Researcher: A helix lysine, with a glutamate and a leucine on either side, sits at the heart of this site on an archaeal HTH arsR-type domain-containing protein.

The target is: MLTLSFSTLPELARLLSLLGNEQRLAVLGAITVEEKYAREIAEELGISRPLAAIYLRQLEKLGLAEGASLTSDEPPYLRRYYRAVPFEVVLNLDVITSLKRSKDETG

The starting nanobody is: EVQVVESGGGLVQPGGSLRLSCAASGFTFDPDDIRMGWYRQAPGNQHERVAIISLGIVIHYPDSVKGRFTISRDNAKNTGYLQMNSLKSEDTAVYYCAARDFKTGDQEYWGQGTQVTVSS

Here is the predicted structure of the unmutated complex.
């Protein structure tokens, strides 16, 4: 089980902004059971392929999705498929009050 | 040429601390596009993801390291750190740093590893 943690309020706010999008959460849900290409995710959710790719890239940067590339002799010559990484987030007032507002609060 | 080099490993008693460093070079450095992470491998085991820092967010993978390990990054020096406190014998492993530049959409680059041994 992956546990997300934060050092500052801006970090928490950034994570919540990334997760607090209905379509991005749906993307993550779509790859929880099985690996999928961005095209399949886009079709399943009724969103554009570029938008699905954007959501997947952000999830991959956070390590909440893992992708692998396959090359092909036919277009598209490069495809990525994705799967979700199991995770847990604990958010409560103790977490919020323990976080620094930024480096500026210390200096 | 992209290069990742770890340092700071060593022998330490249980309950002790170590700080590992990861020097990265050759990247087109934009903090929002660089994911840095620490991984470890004990003898006979596969690599275990320990923690990553990306988009200014820290993610710990094993629950057993949460609260004891702190990953951080100095963007000006292109250097990542893993502060390891309250070390246990189970933390004994070779620790690897890995970095990926998502702007290139490409490879994760790995260092040679640094040994951490926690023993009485």
């Amino acid at each position: 089980m992956l546990t997300l943690s934060f050092s500052t309020l801006p970090e928490l706010a950034r994570l919540l902004s990334l997760l607090g999008n209905e379509q991005r959460l749906a993307v993550l849900g779509a790859i929880t059971v099985e690996e999928k290409y961005a095209r399949e995710i886009a079709e399943e959710l009724g969103i554009s392929r570029p938008l699905a790719a954007i959501y997947l890239r952000q999830l991959e940067k956070l390590g909440l999705a893992e992708g692998a590339s396959l090359t092909s002799d036919e277009p598209p010559y490069l495809r990525r498929y994705y799967r979700a990484v199991p995770f847990e987030v604990v958010l409560n007032l103790d977490v919020i009050t323990s976080l620094k507002r930024s480096k500026d609060e210390t200096g | 040429e992209v290069q990742v080099v770890e340092s700071g490993g060593g022998l330490v008693q249980p309950g002790g601390s170590l700080r590992l460093s990861c020097a990265a070079s050759g990247f087109t450095f934009d903090p929002d596009d660089i994911r840095m992470g620490w991984y470890r491998q004990a003898p006979g085991n596969q690599h275990e993801r320990v923690a990553i820092i990306s988009l200014g967010i820290v993610i710990h993978y094993p629950d057993s390291v949460k609260g004891r390990f702190t990953i951080s990054r100095d963007n000006a020096k292109n250097t990542g750190y893993l502060q390891m406190n309250s070390l246990k014998s189970e933390d004994t492993a070779v620790y690897y740093c890995a970095a990926r530049d998502f702007k290139t959409g490409d490879q994760e680059y790995w260092g040679q590893g640094t040994q951490v041994t926690v023993s009485s």

How do they meet?

Modeller: That lysine, target Lys61, touches all three binder CDR loops, while CDR2 also pairs with the target strand at Thr3 and Ser5. Numbering is sequential along each chain, not by an antibody scheme. All structures and binding effects here come from computation, not measurement.

Researcher: The first trial gives the binder arginine in place of Tyr61, which touches target Leu2 and Gly63, and serine in place of Gly105, which grazes target Arg57.

Modeller: Computed binding goes up, making this the incumbent, the design that new mutations build on. Arg61 hydrogen-bonds to target Thr3 and Ser5, probably securing the strand, while Ser105 has no lasting contact. Neither is tested alone.

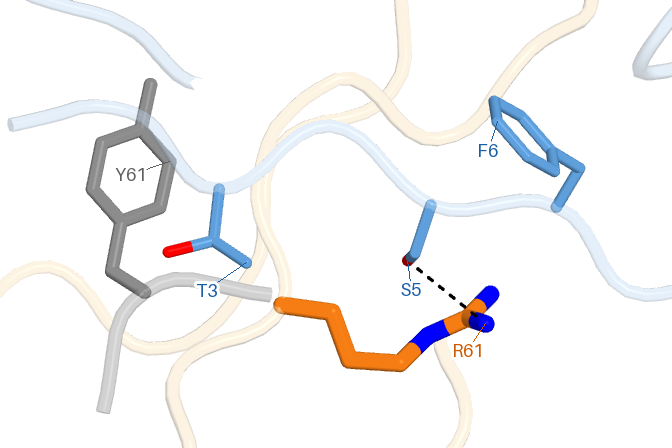
Arginine in place of Tyr61 near target Thr3 and Ser5, with the old side chain gray, the new orange and the target blue. Here and below, any dashes link polar atoms that lie close in one sampled model; only those that persist from model to model count as bonds in the text.

Researcher: What about aspartate in place of Ser54, glutamate in place of Leu55 and tryptophan in place of Phe102? All three originals touch target Lys61.

Modeller: Computed binding goes down sharply, with no reliable pose. The acids may suit the greasy patch around target Leu62 poorly.

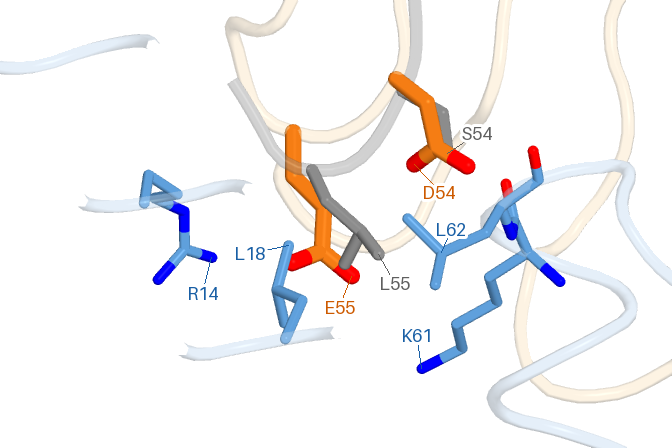
Binder Asp54 and Glu55 overlaid on the earlier pose, near target Lys61 and Leu62.

Researcher: And arginine in place of Leu55, tyrosine in place of Ile59 and aspartate in place of Phe102? The first two rest against target Leu62, the third against target Arg57, Glu60 and Lys61.

Modeller: It goes far down in the prediction. No convincing complex forms, perhaps because three hydrophobic contacts change together.

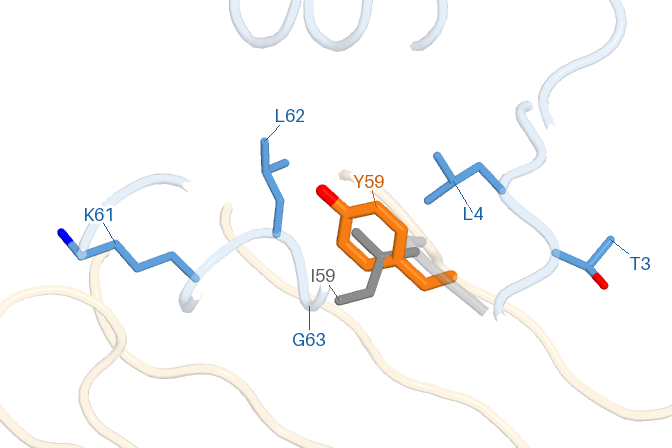
Binder Tyr59 overlaid on the earlier pose, near target Leu4 and Leu62.

Researcher: Next come threonine in place of Ile59, tyrosine in place of Arg61 and leucine in place of Asp106. The originals' target partners include Leu4, Thr3 and Arg80, respectively.

Modeller: Computed binding goes down. The pose shifts: Thr59 only brushes the strand, Tyr61 disengages and Leu106 meets target Arg57. Looser strand pairing may be responsible.

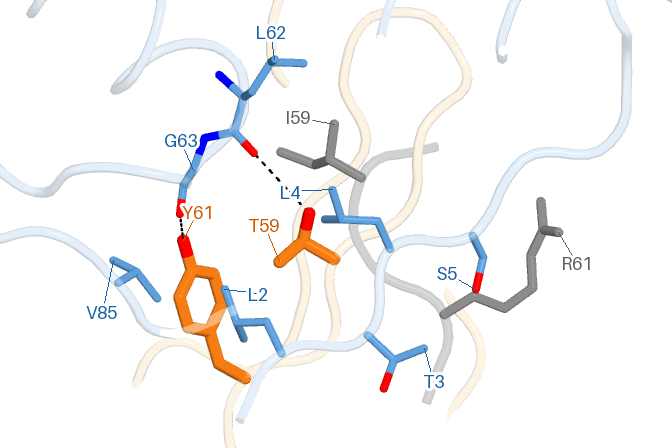
Binder Thr59 and Tyr61 with target Thr3 and Leu4.

Researcher: Suppose we put isoleucine in place of Val58, alanine in place of Ile59 and tyrosine in place of Arg61? All touch the target strand, Val58 only lightly.

Modeller: Down goes computed binding. Ile58 and Ala59 make glancing contacts, Tyr61 holds none, and binder His60 loses a hydrogen bond to target Thr3, again suggesting a loosened strand.

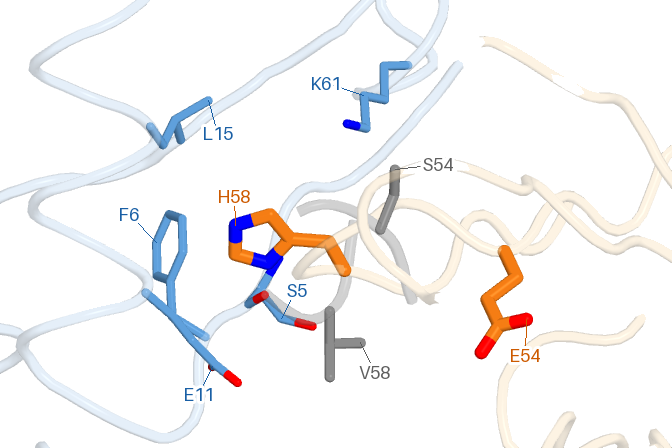
Binder His58 and Glu54 with target Ser5 and Lys61.

Researcher: That skips a trial, which belongs just before the Ala59 one: glutamate in place of Ser54, histidine in place of Val58 and tyrosine in place of Asp106. The originals respectively bond to target Lys61, graze Ser5 and lean on Arg80.

Modeller: Against the same incumbent, computed binding goes down steeply, without a dependable pose. An acid at binder position 54 may sit badly beside the target backbone. Neither this variant nor the Ala59 one is kept.

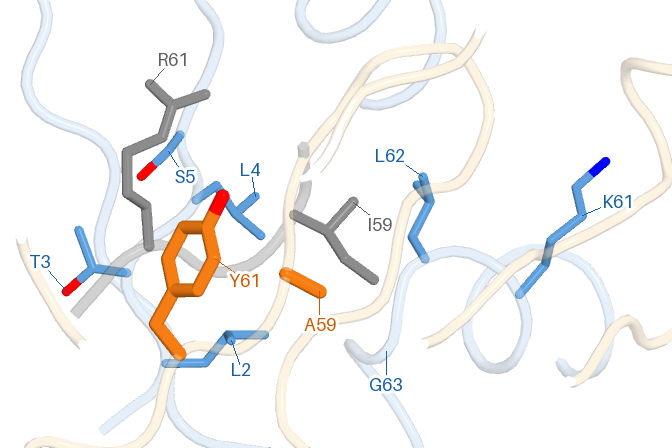
Binder Ala59 and Tyr61 with target Thr3 and Leu62.

Researcher: Now take threonine in place of Val58, glycine in place of Ile59 and glutamate in place of Asp106. On the target, the valine grazes Ser5, the isoleucine meets Leu4 and Leu62, and the aspartate meets Arg80.

Modeller: Computed binding goes up, and all three carry forward. Thr58 hydrogen-bonds to target Ser5 through backbone and side chain, while Gly59 and Glu106 make only light contact. Glycine may let neighbours settle closer, since binder Ile52 now reaches target Leu2.

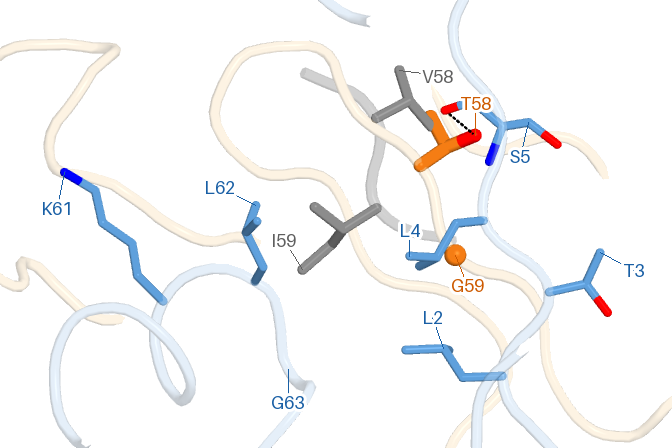
Binder Gly59 and Thr58 with target Leu4 and Ser5.

Researcher: How about lysine in place of both Ile52 and Ile57, which touch target leucines, and tyrosine in place of Thr58, the partner of target Ser5?

Modeller: Computed binding goes a long way down, leaving no trustworthy pose. Charges among those leucines are probably costly.

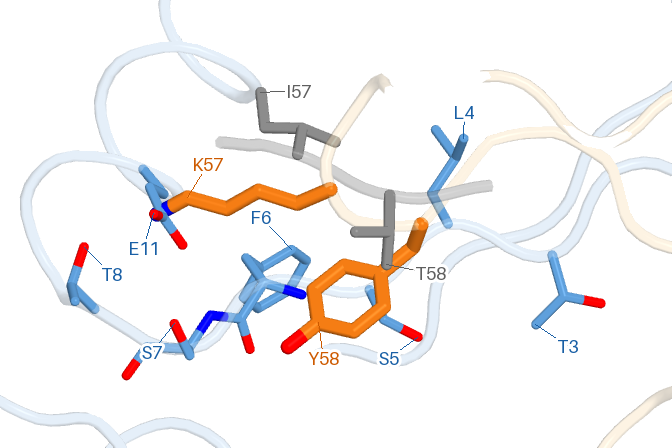
Binder Lys57 and Tyr58 overlaid on the earlier pose, near target Ser5 and Phe6.

Researcher: Consider valine in place of Thr58 and isoleucine in place of Gly59, both along the target strand, with glutamine in place of Arg100, which salt-bridges target Glu60.

Modeller: That sends computed binding far down, and the placement is uncertain. Losing the salt bridge and threonine's hydroxyl could both matter.

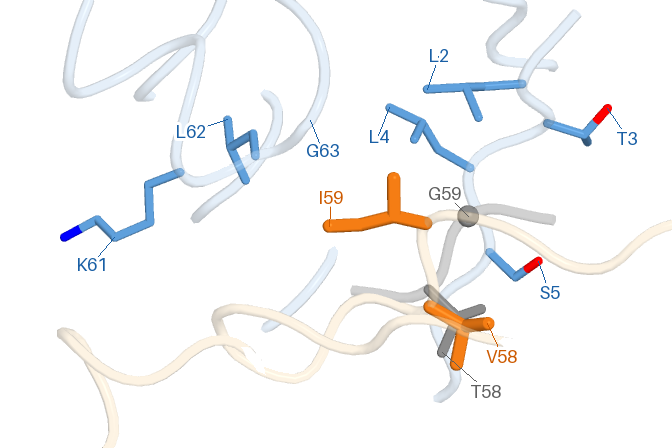
Binder Ile59 and Val58 with target Leu4 and Ser5.

Researcher: What of lysine in place of Gly59 and tyrosine in place of Arg61, both by target Leu2, plus leucine in place of Phe102, against target Glu60 and Lys61?

Modeller: Computed binding goes down heavily. With no credible pose, crowding at the strand is only a guess.

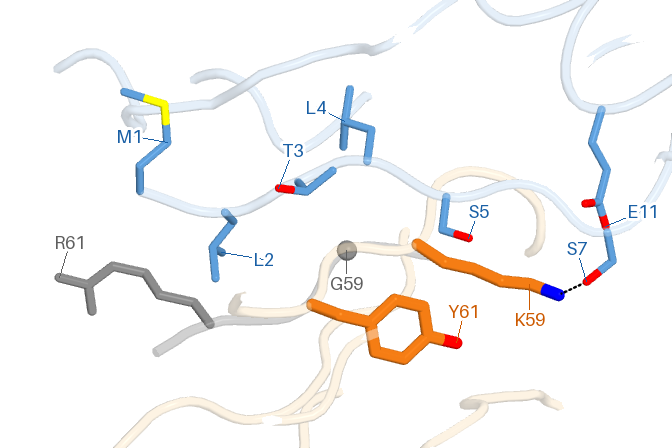
Binder Lys59 and Tyr61 with target Leu2 and Thr3.

Researcher: Then tryptophan in place of Ile52, lysine in place of Gly56 and tyrosine in place of His60? The originals respectively touch target Leu2, skim Glu11 and pair with Thr3.

Modeller: Computed binding goes down greatly. Yet on the target, the tryptophan adds Leu62 and Gly63, the lysine meets Glu11 and the tyrosine keeps Thr3. Binder Ser54 leaves target Leu62, but the contacts hardly explain the drop.

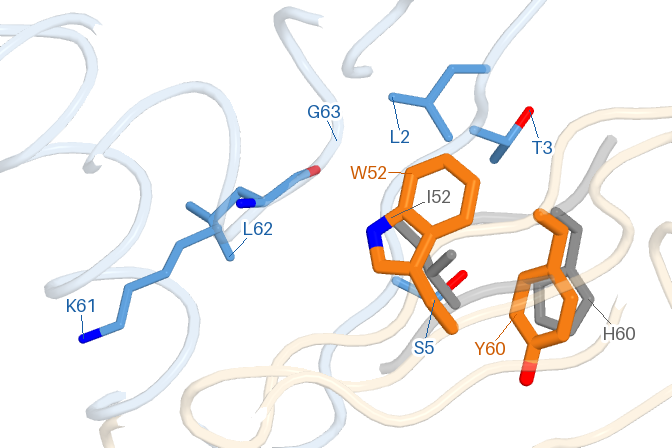
Binder Trp52 and Tyr60 with target Leu2, Thr3 and Leu62.

Researcher: Another trial has alanine in place of Ser54, which touches target Lys61 and Leu62, with glutamate in place of Gln107 and aspartate in place of Glu108, both lacking stable contacts.

Modeller: Computed binding goes up, giving a new incumbent. Ala54 nestles against target Lys61, Glu107 bonds to target Ser69 and salt-bridges Arg80, and Asp108 stays free. The charge pair plausibly helps, though no mutation is isolated.

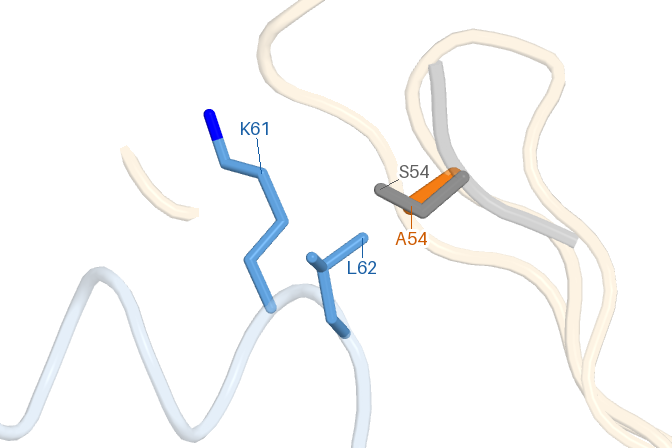
Binder Ala54 with target Lys61 and Leu62.

Researcher: And glutamine in place of His60, which pairs with target Thr3, alongside tyrosine in place of Arg61, now skimming target Met1 and Leu2?

Modeller: Computed binding goes far down. Tyr61 takes over target Thr3, Gly59 pairs with target Ser5, and Gln60 meets the target leucines. The strand seems to slip by one residue into a poorer alignment.

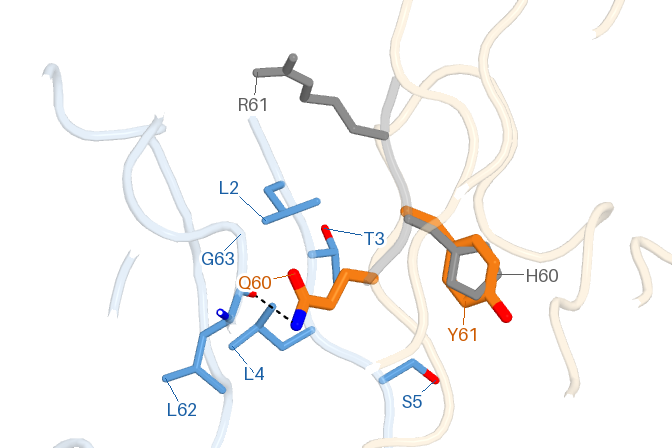
Binder Gln60 and Tyr61 near target Thr3 and Leu4, with the old binder overlaid.

Researcher: What follows from glutamate in place of Gly56, histidine in place of Arg61 and leucine in place of Phe102? The originals respectively graze target Glu11, skim Leu2 and cover Lys61.

Modeller: Computed binding goes down steeply, and no pose is secure. Repulsion from target Glu11 might contribute.

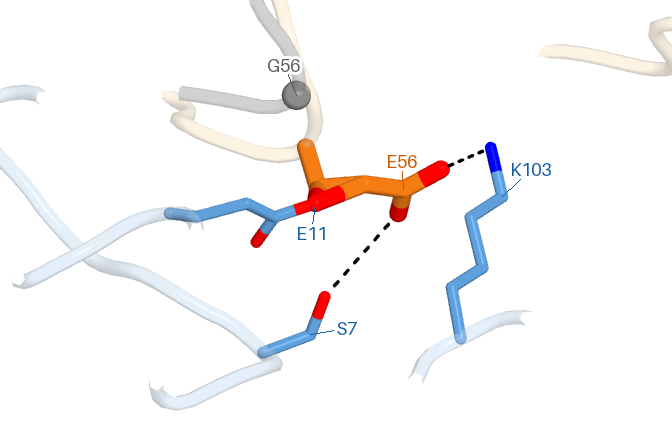
Binder Glu56 with target Ser7 and Glu11.

Researcher: Take tyrosine in place of Gly59, which brushes the target strand, and aspartate in place of Glu106, which holds target Arg80.

Modeller: Far down goes computed binding. Tyr59 reaches the target leucines and Asp106 salt-bridges target Arg57, but binder Arg35, Ala54 and Ile57 lose helix contacts. The ring may wedge them away.

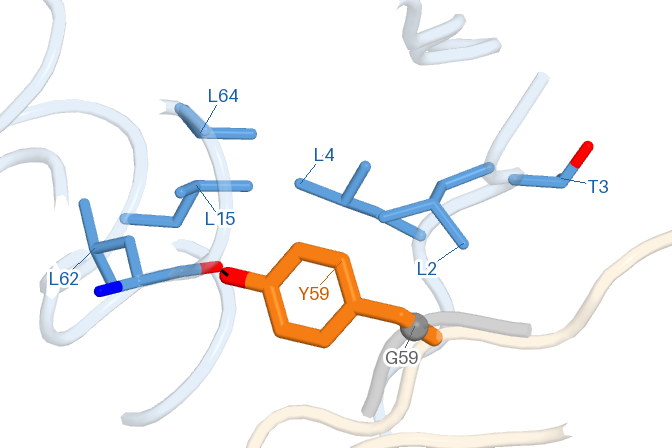
Binder Tyr59 with target Leu2, Leu4 and Leu62.

Researcher: And glutamate in place of Ala54, against target Lys61, with leucine in place of Thr58, paired with target Ser5?

Modeller: Computed binding goes down sharply. The pose is unresolved, as in every variant with an acid at binder position 54, suggesting that spot tolerates one poorly.

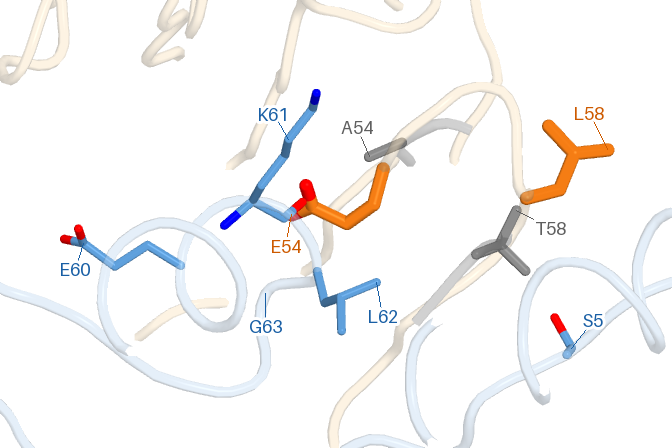
Binder Leu58 and Glu54 with target Ser5 and Lys61.

Researcher: Which design comes out best?

Modeller: The incumbent carrying Ala54, Thr58, Gly59, Arg61, Ser105, Glu106, Glu107 and Asp108. Its computed binding is far above the start's, with moderate confidence in the interface.

Its sequence is: EVQVVESGGGLVQPGGSLRLSCAASGFTFDPDDIRMGWYRQAPGNQHERVAIIALGITGHRPDSVKGRFTISRDNAKNTGYLQMNSLKSEDTAVYYCAARDFKTSEEDYWGQGTQVTVSS

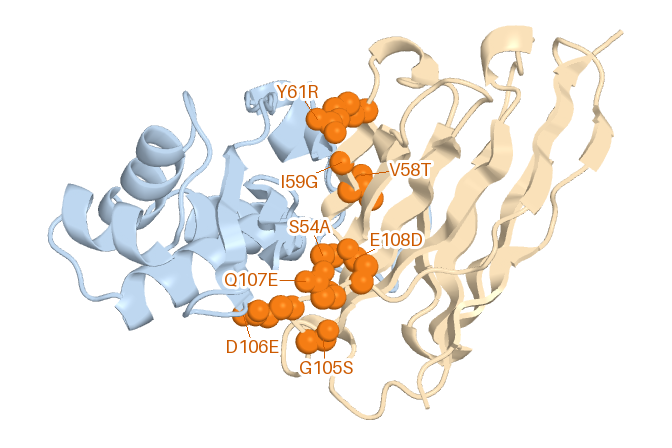
The final complex, target pale blue and binder pale orange, with changed side chains as orange spheres.

Researcher: So what does this target want?

Modeller: The predictions favor backbone pairing from binder Thr58 and His60 to target Ser5 and Thr3, with glycine between them and arginine following. They favor hydrophobic Ile52, Leu55, Ile57 and Phe102, plus a small residue at 54, around the target's leucines and Lys61. Binder Asp32, Arg49, Arg100 and Glu107 supply opposite charges to target Arg14, Glu66, Glu60 and Arg80, respectively.

They disfavor acids at binder position 54, charges at 55 through 57, bulk at 58 or 59, and tyrosine at 61. Because the mutations come in groups, each preference remains an inference.